# Side-chain recognition between a minibinder and a MobA/MobL protein

The target was a MobA/MobL protein from Alphaproteobacteria: MAQYRFSAQVISRRDGRSAVAAAAYRAGERLHDERLDMPFDYARRDGVEHSEILLPEGAPARFADRHIVWNAVEAVERRSDAQVAREVQLSLPHELTFEQRLELVRDFARTAFTDRGMIADIALHRPDRHGDERNFHAHILLTTRAIAGESFG

The starting design was a 63-residue minibinder: MKKPSWEIKLEKALSLMFAGKMSAEEQRKTLLKIFAEYIRDFLKKKFPQLPKVIKEAEEILKQ

Structure prediction before any mutation:
């Protein structure tokens, strides 16, 4: 690990941001934002090694679908300044293999977040081409509201 | 089972962070040490054959 970094941020409509856009960007995917009625297309993004959604116990299985869960999150927020997601970004030891880095991120995300009832959308990234070649890192995008039945409370 | 120290610290830090009661500098310092504790514990348990990486995490905890 070249440098230990651990940072957190809020994804907020106040800043003109969308949880669907944030998820699409980090996963390197194309997702349609139903609230804004527009696509966010990052399918050509290089450097995304892996992405998956981790569900807490009792969560609806359909929330494992990135399009479904982040549109559901956006749909329950009524305010124009809503905080629609949280993100954690963390450095991963470059000495680990891909499979070992994945095991670490899954374990951390489950223990820190999904065991507490959050849905975690994880994405593992290779180092930036123009940065430190040892900077493997992960994004963990998190729900802010508790799951309530088939939706959010 | 008893929760590890890093998990207890993280629960407290997340509570403050979500309430907007943690400055950016407080977040950076607190979260970095919590994550270093986690990495040390995880690597010692799962990949003890990587002592250099474990020592790097331990150095962060000394700061």
């Amino acid at each position: 690990m070249a440098q230990y970094r651990f940072s957190a941020q809020v994804i907020s409509r106040r800043d003109g941001r969308s949880a669907v856009a944030a998820a699409a960007y980090r996963a390197g995917e194309r997702l349609h934002d139903e609230r804004l009625d527009m696509p966010f297309d990052y399918a050509r993004r290089d450097g995304v090694e892996h992405s998956e959604i981790l569900l807490p116990e009792g969560a609806p299985a359909r929330f494992a679908d990135r399009h479904i869960v982040w549109n559901a999150v956006e749909a329950v927020e009524r305010r124009s300044d809503a905080q629609v997601a949280r993100e954690v970004q963390l450095s991963l030891p470059h000495e680990l293999t891909f499979e070992q880095r994945l095991e670490l991120v899954r374990d951390f995300a489950r223990t820190a977040f999904t065991d507490r009832g959050m849905i975690a959308d994880i994405a593992l990234h290779r180092p930036d081409r123009h940065g430190d070649e040892r900077n493997f890192h992960a994004h963990i995008l998190l729900t802010t509201r508790a799951i309530a039945g088939e939706s959010f409370g | 089972m008893k929760k590890p120290s890093w998990e207890i610290k993280l629960e407290k830090a997340l509570s403050l962070m979500f309430a907007g009661k943690m400055s950016a500098e407080e977040q950076r310092k607190t979260l970095l040490k919590i994550f270093a504790e986690y990495i040390r514990d995880f690597l010692k348990k799962k990949f003890p054959q990587l002592p250099k990486v474990i020592k790097e995490a331990e150095e962060i905890l000394k700061q």

The target's site comprised strands bearing Phe6, Ala8, Leu90 and Ser91, a helical stretch from Gln100 to Arg116, and loops carrying Tyr4, Pro93, Glu95 and Leu96. All structures and outcomes were computed predictions of the interface, not measurements.

## 1. Positions 7, 10 and 18

Changing glutamate 7 to lysine, leucine 10 to phenylalanine and phenylalanine 18 to valine made little difference to predicted binding. Lys7 formed a salt bridge with target Asp115, and Phe10 traded target Phe108 for Phe113, while Val18 lost contact with target Arg86. Gains and losses may have cancelled, and the starting sequence remained the working design.

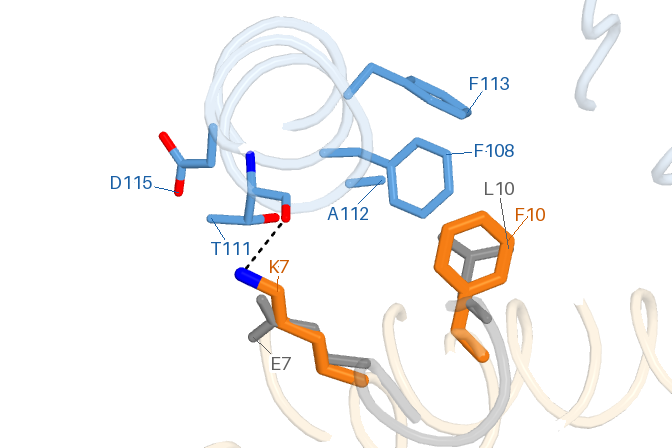
Leucine 10 to phenylalanine and glutamate 7 to lysine near target Phe113 and Asp115, with old side chains gray, new ones orange and target residues blue. Here and below, any dashes link polar atoms that lie close in one sampled model; the text goes by what most predictions agree on, which may be fewer bonds.

## 2. Position 50

For leucine 50 to proline, the predicted verdict was strongly unfavorable. This loop leucine had only grazed target Leu96, so lost contact hardly explained the result. Proline restricts the backbone and may have distorted the loop between the binder's second and third helices.

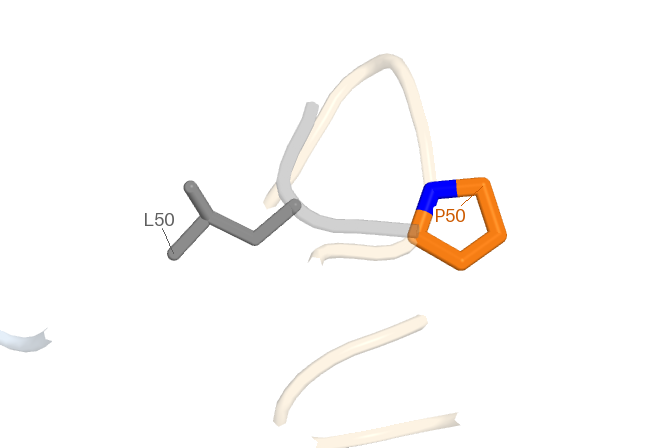
Leucine 50 to proline, with the old binder laid onto the new pose.

## 3. Positions 14 and 46

Changing leucine 14 to phenylalanine and lysine 46 to methionine left modelled binding much as it was. Phe14 kept target Phe113 and also reached Ala8 and Val88, whereas Met46 gave up a salt bridge to target Glu103. Neither substitution was kept.

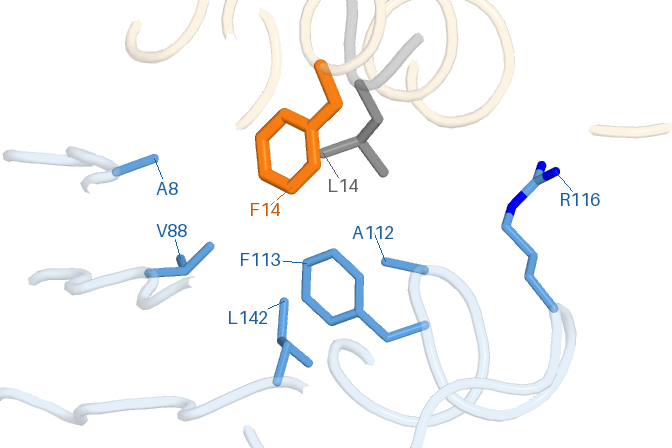
Leucine 14 to phenylalanine beside target Ala8, Val88 and Phe113.

## 4. Positions 35, 42 and 57

With phenylalanine 35 to glutamine, phenylalanine 42 to lysine and alanine 57 to tyrosine, predicted binding worsened. Gln35 hydrogen-bonded to the target's Ser91 backbone but lost its Leu90 and Phe108. Lys42 paired with target Asp107 while covering less of that helix, and Tyr57 reached target Pro93 but lost a hydrogen bond to Tyr4. Reduced aromatic packing may have outweighed the new contacts.

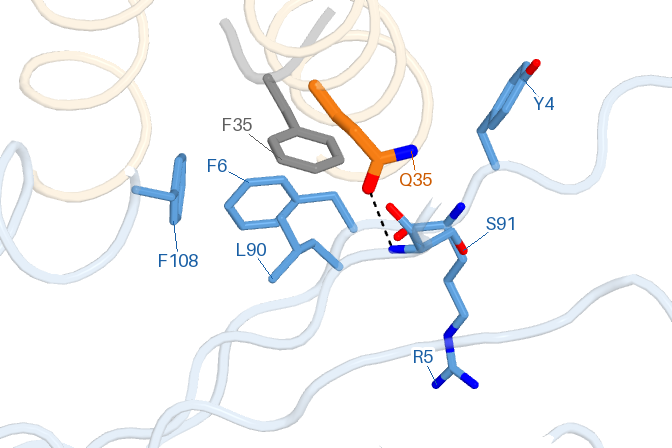
Phenylalanine 35 to glutamine among target Phe6, Leu90 and Ser91.

## 5. Positions 35 and 42

Changing phenylalanine 35 to arginine and phenylalanine 42 to lysine brought a large loss in computed binding. Arg35 also bonded to the target's Ser91 backbone, but placed a charge in largely nonpolar surroundings, probably at a cost. Lys42 paired with target Asp107 and lost packing against Glu103 and Leu104. Neither substitution was tested alone.

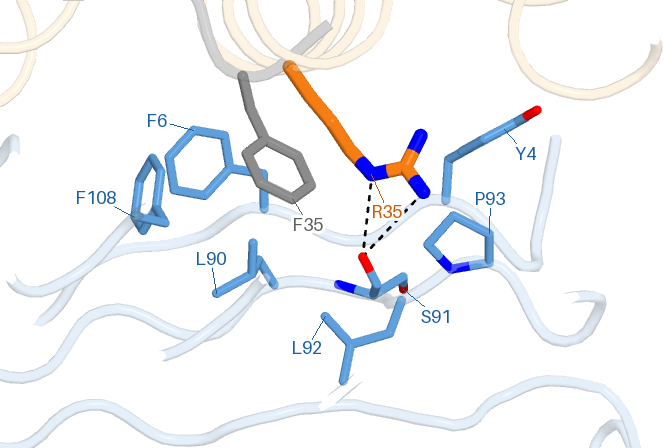
Phenylalanine 35 to arginine near target Tyr4, Phe6 and Ser91.

## 6. Position 32

For leucine 32 to glycine, the computed verdict was favorable, and this mutant became the working design. Gly32 barely reached target Tyr4, against which the leucine had rested, while binder Ile39 shifted from target Leu104 to Tyr4. These contacts did not readily explain the gain.

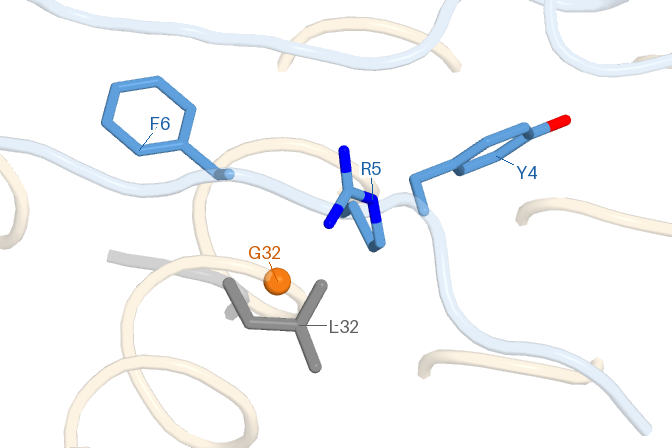
Leucine 32 to glycine beside target Tyr4, Arg5 and Phe6.

## 7. Position 38

Changing tyrosine 38 to tryptophan greatly weakened predicted binding. From the binder's second helix, tyrosine had hydrogen-bonded to the target's Asp107 and to its backbone at Leu104 and Phe108. Tryptophan lay against the same residues without those bonds, and binder Trp6, Phe18 and Leu43 also lost contacts. The site appeared to suit tyrosine's hydroxyl and smaller ring.

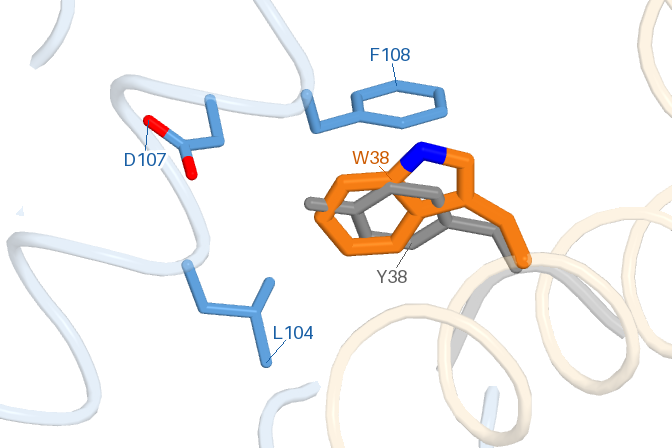
Tyrosine 38 to tryptophan against target Leu104, Asp107 and Phe108.

## 8. Positions 32, 35 and 50

With glycine 32 to leucine, phenylalanine 35 to tyrosine and leucine 50 to tyrosine, modelled binding improved. Leu32 regained target Tyr4. Tyr35 bonded to the target's Ser91 backbone while retaining its Phe6 and Leu90. Tyr50 spread across target Glu95, Leu96 and Gln100, hydrogen-bonding to the last. Combining ring packing with polar bonds plausibly helped, although no single substitution could be credited. All three entered the working design.

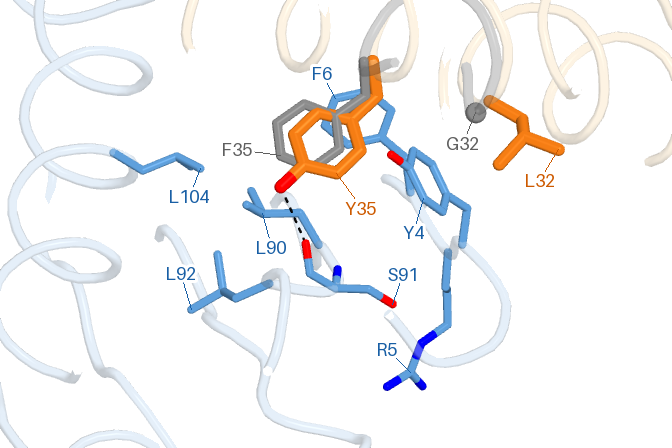
Phenylalanine 35 to tyrosine and glycine 32 to leucine near target Tyr4, Phe6, Leu90 and Ser91.

## 9. Positions 14 and 32

Changing leucine 14 to phenylalanine and leucine 32 to serine made no clear difference to predicted binding. Phe14 again broadened its reach, adding target Phe6, Ala8 and Val88, but binder Leu10 and Met17 lost contacts. Ser32 replaced packing against target Tyr4 with a hydrogen bond to its backbone. The working design stayed unchanged.

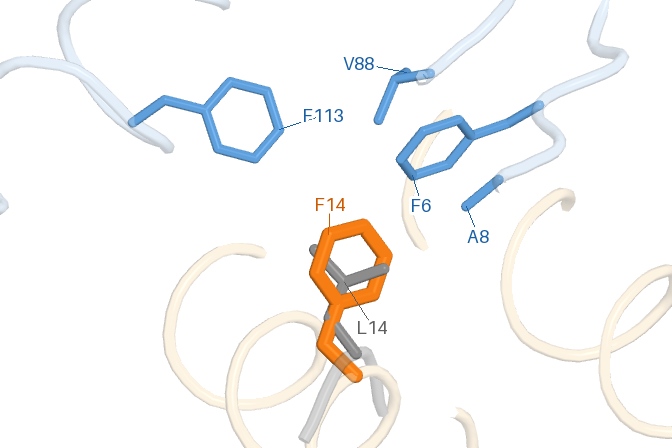
Leucine 14 to phenylalanine among target Phe6, Ala8, Val88 and Phe113.

## 10. Positions 7 and 17

For glutamate 7 to leucine with methionine 17 to isoleucine, the predicted verdict was favorable, and both were carried forward. Leu7 exchanged a salt bridge with target Arg116 for packing against Ala112, while Ile17 drew back from target Ala8. Nonpolar cover on the target helix may have been worth more than the ion pair, though the substitutions were not separated.

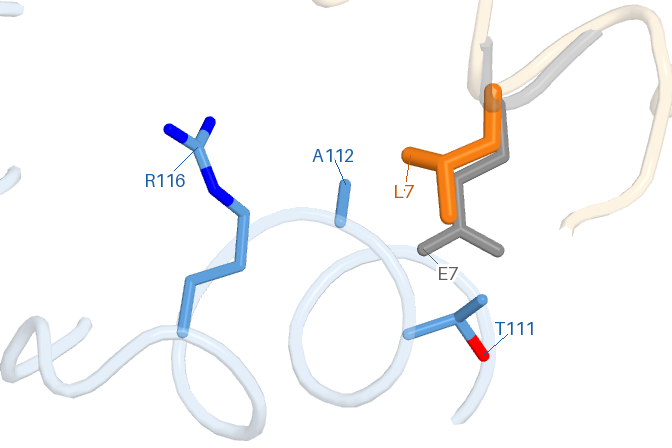
Glutamate 7 to leucine beside target Thr111, Ala112 and Arg116.

## 11. Positions 38, 42 and 50

Changing tyrosine 38 to isoleucine, phenylalanine 42 to methionine and tyrosine 50 to asparagine weakened computed binding. Ile38 touched target Phe6 and Phe108 but lacked tyrosine's hydrogen bonds. Met42 still lay along the target helix, whereas Asn50 scarcely reached target Glu95 and Leu96. Losing both tyrosines' interactions was a plausible cause.

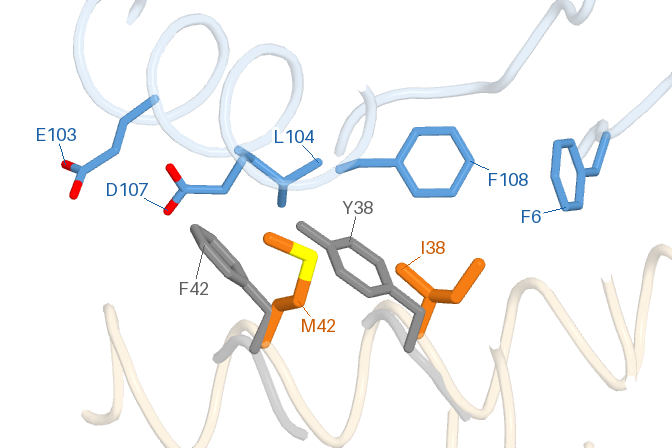
Tyrosine 38 to isoleucine and phenylalanine 42 to methionine against target Leu104, Asp107 and Phe108.

## 12. Positions 6 and 47

With tryptophan 6 to asparagine and phenylalanine 47 to glutamine, predicted binding worsened. The tryptophan had covered target Phe108, Thr111 and Ala112, but asparagine made no lasting contact. In the binder's loop, Gln47 gained hydrogen bonds to target Gln100 and Glu103, apparently too little to compensate.

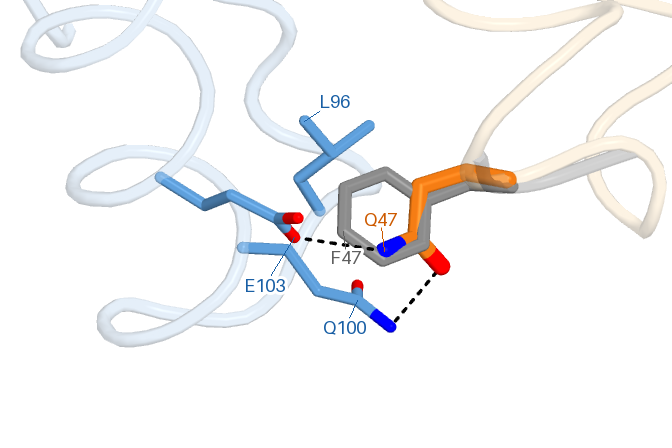
Phenylalanine 47 to glutamine near target Leu96, Gln100 and Glu103.

## 13. Position 35

Changing tyrosine 35 to serine made little difference to modelled binding. Serine kept target Phe6 but lost Leu90 and the bond to Ser91, while binder Ile39 moved from target Leu104 to Pro93. Neither ring nor bond therefore seemed essential, so ring loss at this position was unlikely by itself to explain mutants 4 and 5. The working design kept tyrosine.

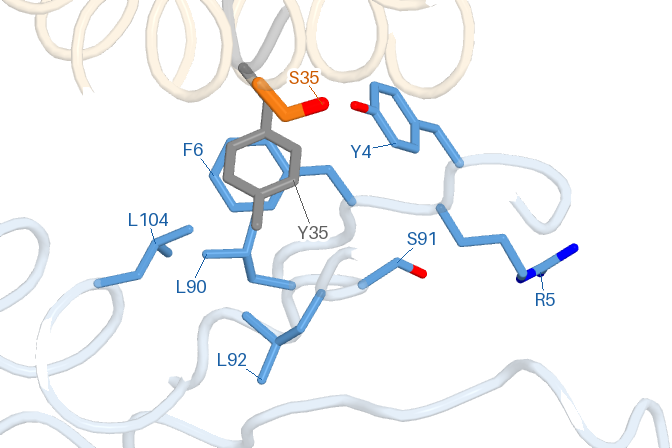
Tyrosine 35 to serine among target Phe6, Leu90 and Ser91.

## 14. Positions 10, 18 and 56

For leucine 10 to phenylalanine, phenylalanine 18 to threonine and glutamate 56 to leucine, the computed verdict was unfavorable. Phe10 left target Phe108 for Ala112 and Phe113, and binder Leu14 lost its contact with the latter. Thr18 surrendered packing across target Ala8, Gln9, Val10 and Arg86. Leu56 removed a like charge near target Glu95 and met Met1 and Tyr4. Disturbed first-helix packing may have dominated, although similar changes had been tolerated in mutant 1.

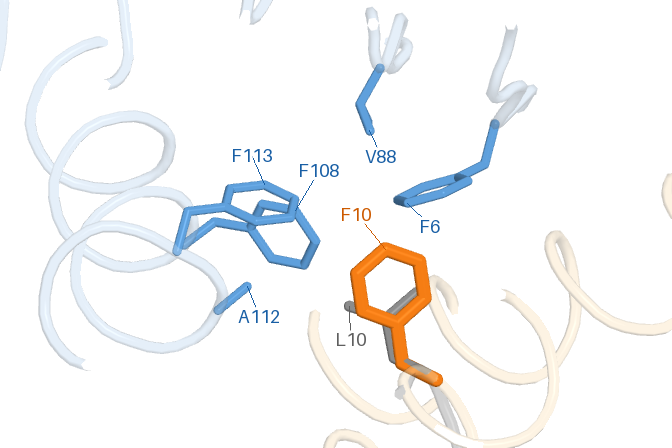
Leucine 10 to phenylalanine near target Phe6, Phe108, Ala112 and Phe113.

## 15. Position 50

Changing tyrosine 50 to phenylalanine left predicted binding about as it was. Hydrogen bonds to the target's Gln100 and Glu95 backbone disappeared, but packing against both and Leu96 persisted, suggesting that the ring mattered more than the hydroxyl. Tyrosine was retained.

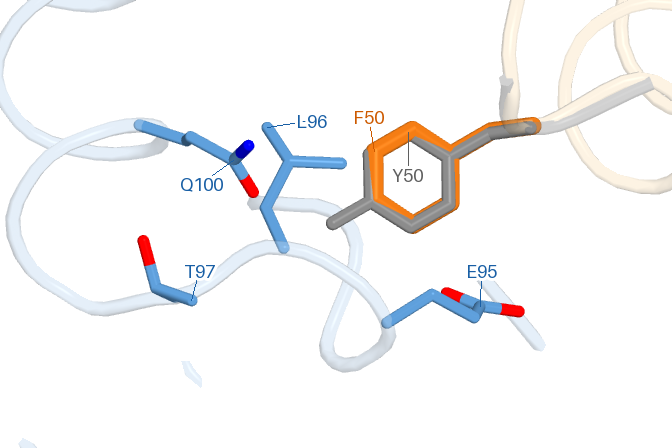
Tyrosine 50 to phenylalanine against target Glu95, Leu96 and Gln100.

## 16. Position 6

With tryptophan 6 to isoleucine, modelled binding worsened. Isoleucine lost the contacts with target Phe108, Thr111 and Ala112, although binder Leu7 picked up Thr111. Together with the asparagine mutant, this suggested that the position needed reach and breadth as well as nonpolar character.

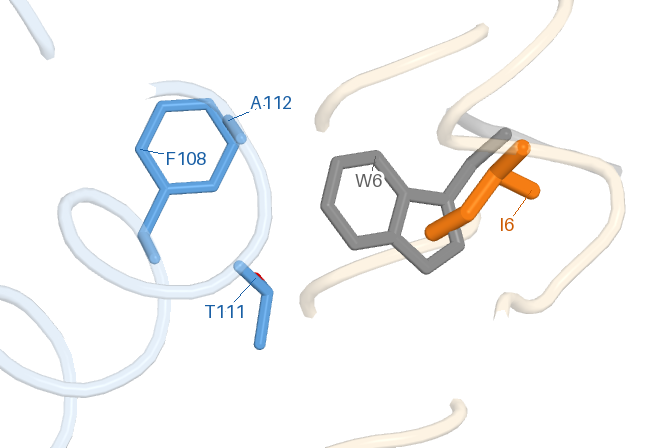
Tryptophan 6 to isoleucine beside target Phe108, Thr111 and Ala112.

## The resulting design and the target's preferences

Mutant 10 was the best overall, with predicted binding far better than that of the start: MKKPSWLIKLEKALSLIFAGKMSAEEQRKTLLKIYAEYIRDFLKKKFPQYPKVIKEAEEILKQ

It differed from the start by glutamate 7 to leucine, methionine 17 to isoleucine, phenylalanine 35 to tyrosine and leucine 50 to tyrosine.

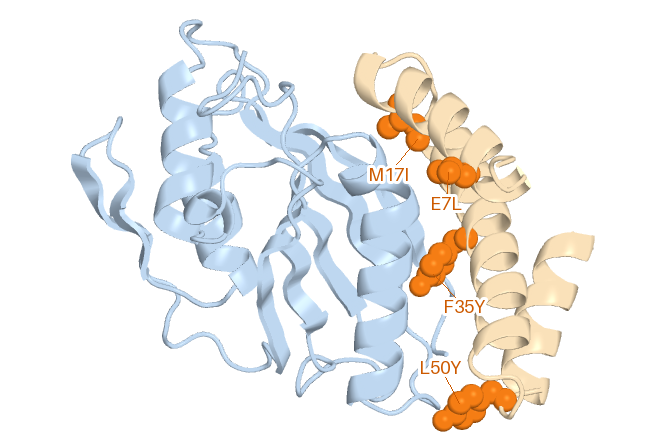
The final complex, with the target pale blue, the binder pale orange and side chains that differ from the start as orange spheres.

The predictions most clearly favored two binder aromatics against the target's helical stretch: Tyr38, which both packed and hydrogen-bonded, and the broad Trp6. They also favored a ring at loop position 50, either tyrosine or phenylalanine. Support for nonpolar Leu7, Phe18 and Phe42 came only from combined substitutions. Binder position 35 accepted tyrosine or serine, and positions 14 and 32 appeared tolerant.

The predictions disfavored proline at 50, tryptophan at 38 and smaller side chains at 6, as well as glutamine or arginine at 35 combined with lysine at 42. On the whole, they favored hydrogen bonds that accompanied aromatic packing over those that replaced it.